Nanobody mutations against a CENP-V/GFA domain protein

Target, a CENP-V/GFA domain-containing protein from Gammaproteobacteria: MRYIGSCHCQKIKFACEFELKQPTICNCSYCTKRHTILHIVDEIKIYEGKKDLTSYTFNKMKGVHHFCKHCGIFIYSIPPEPIYPYAISLCTLDKCDWEHLPLFHFEGRSL

Starting nanobody, numbered sequentially along the chain: QVQLVESGGGLVQPGRSLRLSCAASGYSGSFVLMAWYRQAPGKQRELVASILSSGRAMYADSVKGRFTISRDNGKNTVYLQMNSLKPEDTAVYYCNVLITKYWGQGTQVTVSS

Modelled complex:
Amino acid sequence: MRYIGSCHCQKIKFACEFELKQPTICNCSYCTKRHTILHIVDEIKIYEGKKDLTSYTFNKMKGVHHFCKHCGIFIYSIPPEPIYPYAISLCTLDKCDWEHLPLFHFEGRSL
Amino acid sequence: QVQLVESGGGLVQPGRSLRLSCAASGYSGSFVLMAWYRQAPGKQRELVASILSSGRAMYADSVKGRFTISRDNGKNTVYLQMNSLKPEDTAVYYCNVLITKYWGQGTQVTVSS
């Protein structure tokens, strides 16, 4: 299914195509502060506002977290190892009914 | 609680093939990500291959073209076809479904003359 998403200020607009199966919440030190619902996706297409993305990395993990530099909304991340291509925020998607699915609790603090 | 059971390891000569299987249980849904790792003696556990429920696979450079990961979504089972095995592939192989906390016993693969 194809989803459209945006940040709060609407400067960043993107699309992704995936089957909604496993909404995930992570308890690592970064995720407990940004608080979002994640999903692994094969691809993400930013069609507006690529220049409005900025990134954050921490520790030697070298994972890259992309968010809007204006409103601070997280959009997607790339993991440090090539185990999957992207994770997105389901909270930024239009018409995404993840709330009716069970949450998978990922123990990110054990990393 | 998720449980992981690896199987299919053994002792083989260089150039031969093995097929590993891993069954994941204790979760009623479908895992988006399933992966194989390996750990050689004295080394850290390393990613070998991963596969999404979409069928998209990703491989470590050291195994590209020799190993093929596949899955059966209906059974939460992941497979690793290992061709053209080398002594450097000797390790305990583990599967995992979301990376970190729960590991099975693994299955030993030994490639030796």

Nothing was measured in the lab; every structure and every effect on binding below is a computed prediction.

1. V32D+L98K changed V32 in CDR1, which lay against target Q22 and I40, and L98 in CDR3, which rested on target F104 and F106. Predicted binding fell sharply. The nanobody could no longer be placed reliably, perhaps because both charges landed on largely nonpolar surface. The starting design remained the parent.

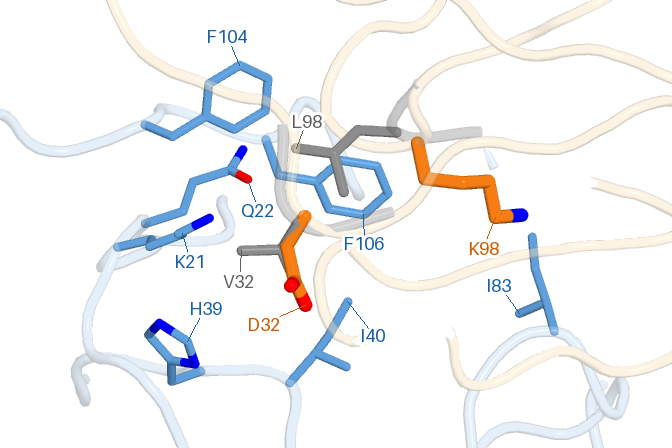
V32D+L98K overlaid on the parent's pose near target Q22, I40, F104 and F106, with old side chains gray, new ones orange and target residues blue. Throughout, dashed lines are the polar contacts of just the one model drawn; the text counts only contacts that most of the models share.

2. M58Y+I99D+T100F replaced M58 in CDR2, on target P82 and Y84, and two CDR3 residues: I99, on target I83, and T100, on target F106 and L111. Per the model, the set probably raised affinity, and it became the parent. Y58 met target P82, D99 lay along F104 and F106, and F100 covered L111. Aromatic rings suit proline and leucine surfaces, though no single mutation could be credited.

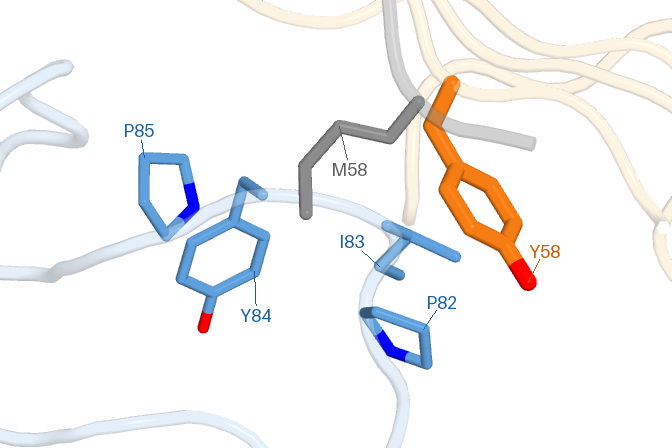
M58Y beside target P82, I83 and Y84.

3. S30Y+Y58L+K101R altered the nanobody's contacts with target K21, P82 and E107, respectively. Together, the mutations appeared to weaken modelled binding and were dropped. Y30 and R101 kept the old partners, while L58 moved to target I83 and Y84. Losing the ring against P82 may have been the cost.

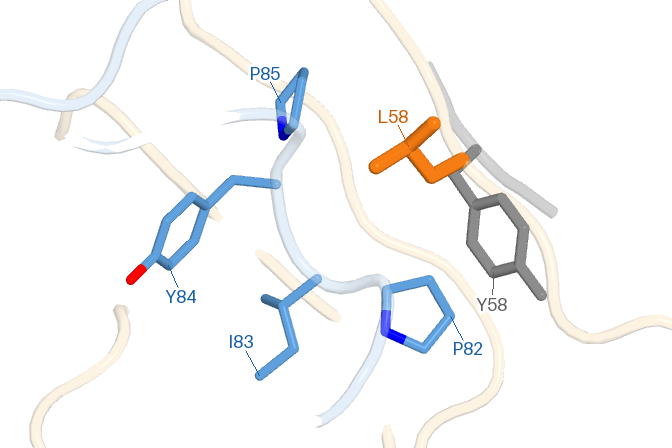
Y58L with target P82 through P85.

4. Y58L+D99Y+F100S changed Y58, on target P82, D99, on target F104 and F106, and F100, on target L111. Binding was predicted to drop steeply. L58 shifted to target I83, Y99 kept only F106, and S100 made no lasting contact. Giving up nonpolar packing at both P82 and L111 plausibly explained the loss.

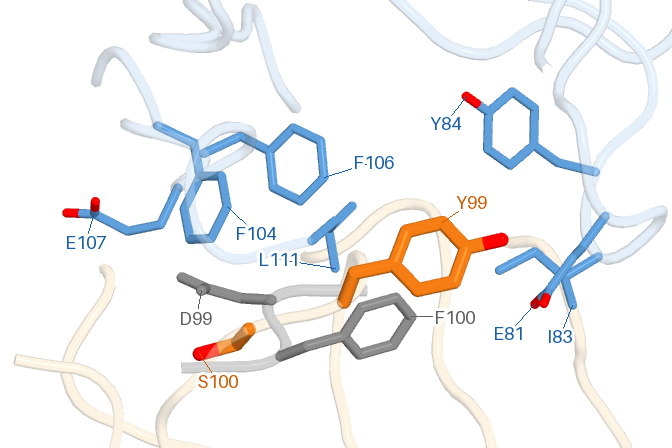
D99Y+F100S near target F104, F106 and L111.

5. G29S+L52V+Y58E involved G29 in CDR1, which grazed target P102, L52 in CDR2, on target I40, and Y58, on target P82. The model gave much lower affinity and no dependable pose. Valine may have been too short for I40, and glutamate is a poor substitute for a ring against proline.

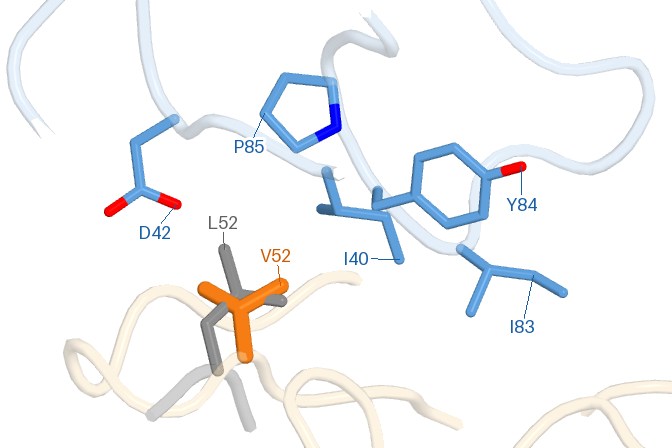
L52V near target I40, D42 and P85.

6. Y27L+S54T+F100Y replaced Y27 in CDR1, which touched target Q22, P102 and F104 and hydrogen-bonded to the P102 backbone; S54 in CDR2, hydrogen-bonded to target D42; and F100, on target L111. The combination appeared to disfavor predicted binding. L27 retained only F104, while T54 kept the D42 bond. Y100 left L111 for target H105 through E107, with a backbone hydrogen bond to H105 that apparently did not make up for the losses.

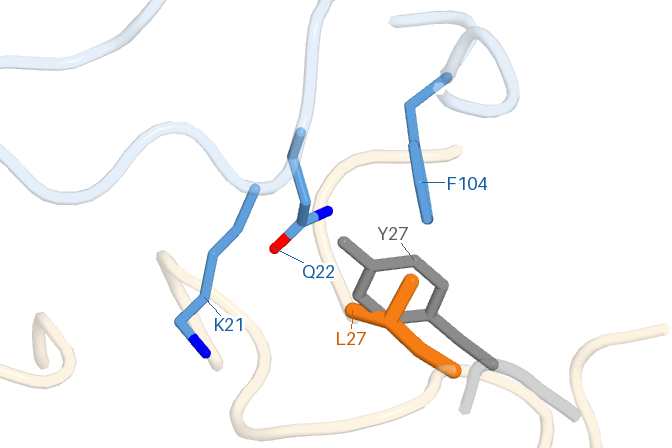
Y27L near target Q22 and F104, with the parent overlaid on the new pose.

7. S30D+L98N changed S30 in CDR1, against target K21, and L98, which in this parent lay on target Y84. Computed binding went down sharply, and no convincing complex emerged. Aspartate should suit a neighboring lysine, so the loss of the hydrophobic leucine was the likelier cause.

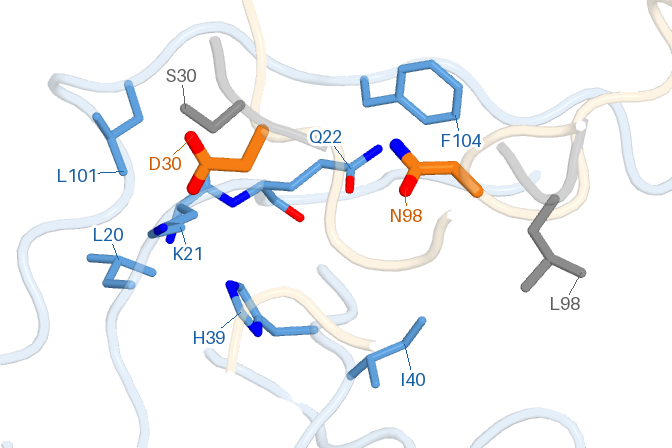
S30D+L98N overlaid on the parent's pose near target K21, I40 and F104.

8. Y27F+S30N+D99V removed the Y27 hydroxyl near target P102 and replaced S30, on target K21, and D99, on target F104 and F106. Per the model, affinity probably fell a long way. F27 held only F104, N30 scarcely reached K21, and V99 lost steady contact. The nanobody's L33 and L98 also left target Y84, suggesting a broad loosening.

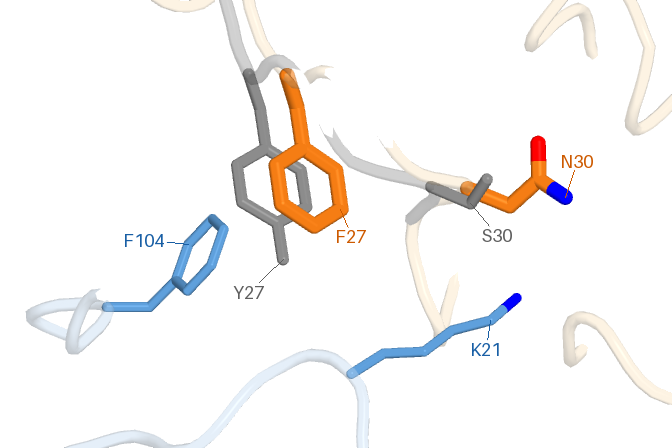
Y27F+S30N near target K21 and F104, with the parent overlaid on the new pose.

9. S50K+S54R replaced two CDR2 serines, hydrogen-bonded to the target's I83 backbone and to its D42, respectively. The pair appeared strongly unfavorable for predicted binding, leaving no trustworthy pose. Arginine could in principle pair with D42, but these short-range bonds probably left little room for long side chains.

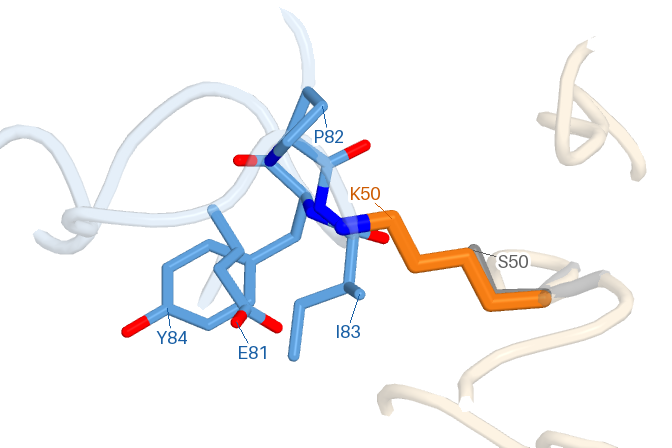
S50K overlaid on the parent's pose beside target E81 through Y84.

10. F31Y+S53G changed F31 in CDR1, on target F104, and S53 in CDR2, on target K21. Predicted binding went down. Y31 only brushed target Q22, and G53 had no steady partner. The nanobody's L98 and F100 picked up target F106, but this apparently did not offset the lost packing.

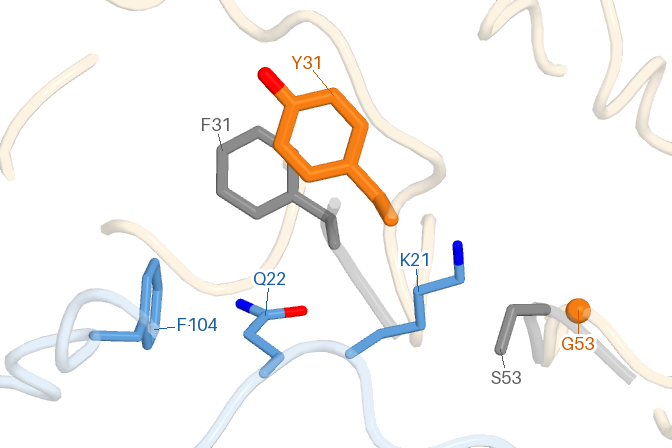
F31Y+S53G near target K21, Q22 and F104.

11. S54N+D99H altered the serine bonded to target D42 and the aspartate on target F104 and F106. The model suggested lower affinity. N54 kept the D42 bond, and H99 touched target F104 and E107. However, the nanobody's R56 lost its bond to the D42 backbone and Y58 left target P82, so CDR2 may have been less well seated.

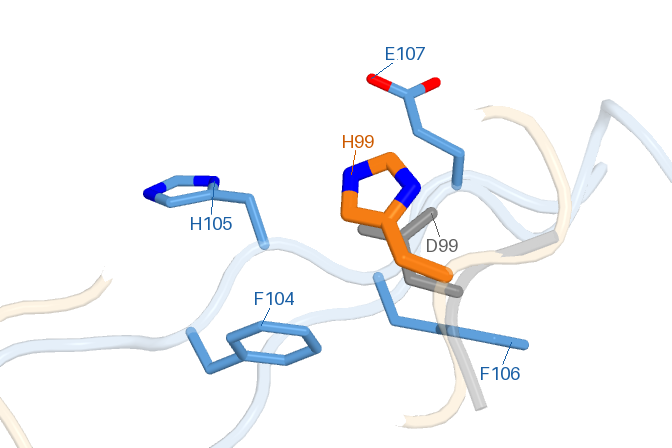
D99H with target F104 through E107.

12. V32E+D99V replaced V32, which touched target Q22 and I40 and bonded to Q22 through the backbone, and D99, on target F104 and F106. Taken together, they appeared to reduce modelled binding. E32 kept those contacts and added target H39, while V99 retained only F104. The cost may have lain elsewhere, as the nanobody's F31, Y58 and L98 came off target F104, P82 and Y84, respectively.

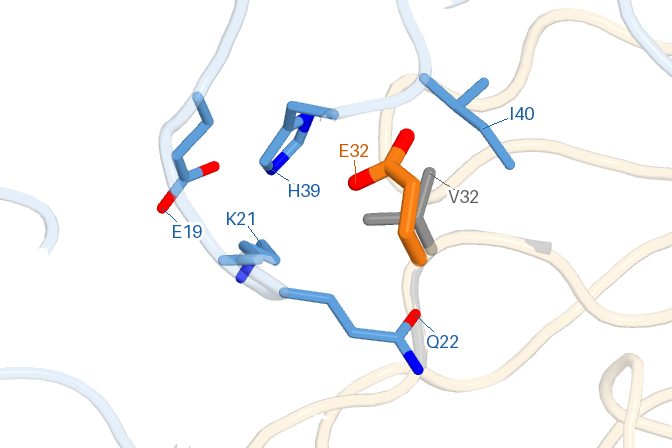
V32E near target Q22, H39 and I40.

13. V32I+L52Y+K101G changed V32 and L52, both on target I40, and K101 in CDR3, against target E107. Binding was predicted to fall steeply, and the pose became uncertain. Two larger side chains may have crowded I40, while glycine removed a positive charge beside E107.

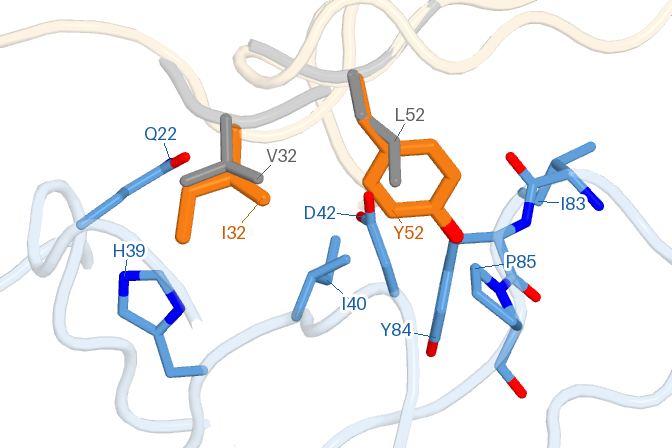
V32I+L52Y overlaid on the parent's pose around target Q22, I40 and D42.

14. F31L+L98R replaced F31, on target F104, and L98, on target Y84. Per the model, this probably lowered affinity. R98 lay on target Y84 and F106, but L31 only skimmed Q22, and the nanobody's Y27 lost Q22 and P102, hydrogen bond included. A looser CDR1 or a charge among the aromatics could have been responsible.

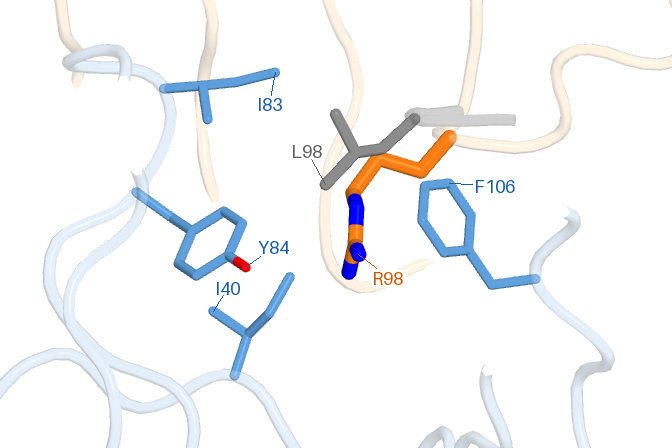
L98R near target Y84 and F106.

15. G29S+S30D+A57P changed G29, barely in reach of target P102, S30, on target K21, and A57 in CDR2, which had no steady contact. The set appeared to favor predicted binding and became the parent. S29 hydrogen-bonded to the target's K21 backbone and D30 formed a salt bridge with its side chain, a plausible source of the gain. P57 made no lasting contact but may have stiffened CDR2. The earlier setbacks involving G29S and S30D therefore probably owed more to their companion mutations.

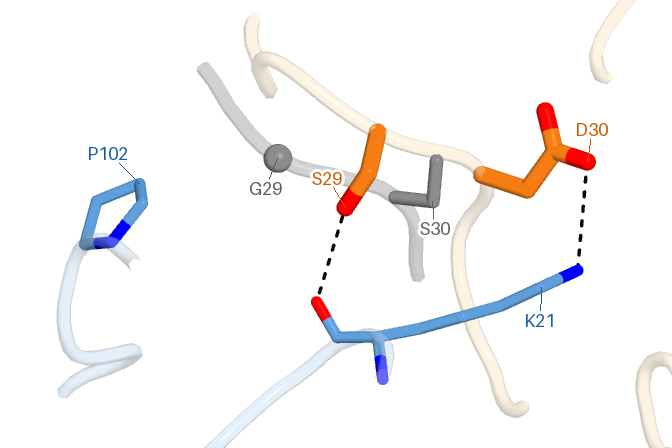
G29S+S30D near target K21 and P102.

16. F31Y+L98P replaced F31, by now only brushing target Q22, and L98, on target Y84 and F106. Computed binding declined. Y31 reached target F104, but P98 hardly touched either of the leucine's partners. The nanobody's L33 and L52 also left target I40, and S50 lost its bond to the I83 backbone. Proline may have distorted CDR3 and unsettled the central packing.

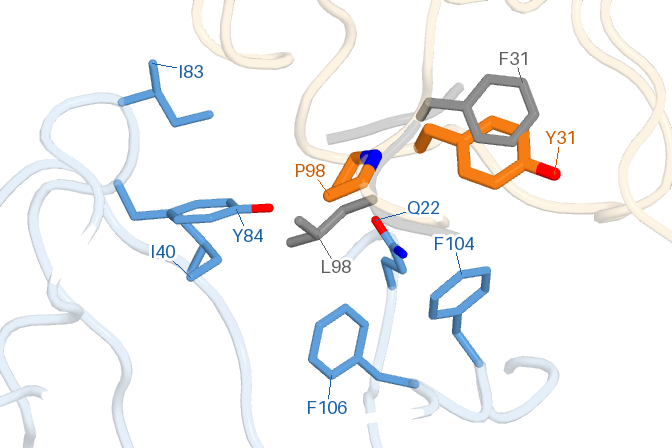
F31Y+L98P near target Q22, Y84, F104 and F106.

17. S53W+D99M changed S53, by now barely contacting target K21, and D99, on target F104. The model pointed to higher affinity, and both mutations were kept. W53 spread over target E19 and K21, and M99 stayed on F104, although S29 lost its bond to K21. The indole probably covered the aliphatic parts of those charged side chains, and methionine suits a phenyl ring, but their contributions were not separated.

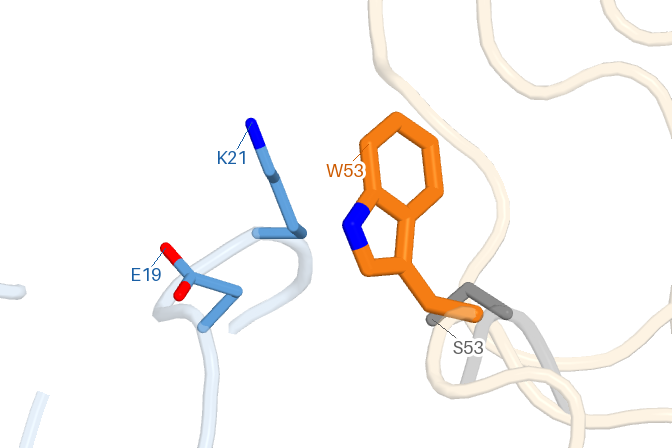
S53W beside target E19 and K21.

Design 17 was the best overall, with a confidently modelled interface and far better predicted binding than the start. It carried G29S+S30D+S53W+A57P+M58Y+I99M+T100F.

Final nanobody: QVQLVESGGGLVQPGRSLRLSCAASGYSSDFVLMAWYRQAPGKQRELVASILWSGRPYYADSVKGRFTISRDNGKNTVYLQMNSLKPEDTAVYYCNVLMFKYWGQGTQVTVSS

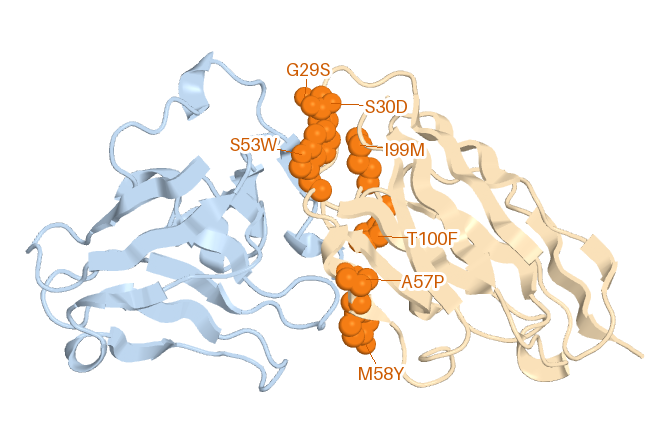
The final complex, with the target pale blue, the nanobody pale orange and side chains that differ from the start shown as orange spheres.

The predictions favored a hydrophobic center: nanobody V32, L33, L47 and L52 over target I40 and I83, and Y27, L98, M99 and F100 over target F104, F106 and L111. Position 99 was less exacting, since aspartate also served there. Aromatic side chains suited the edges, with Y58 on target P82 and W53 on target E19 and K21.

The favored polar contacts were small hydrogen-bonding side chains at 50 and 54, for the target's I83 backbone and D42, and R56 reaching the D42 backbone. Complementary charges completed the interface, with D30 paired to target K21 and K101 to target E107.

The predictions argued against charge at 32, polar residues or proline at 98, long basic side chains at 50 and 54, resizing L52, and replacing the aromatics at 27, 31, 58 or 100. Because every design combined mutations, these preferences remain inferences about individual positions.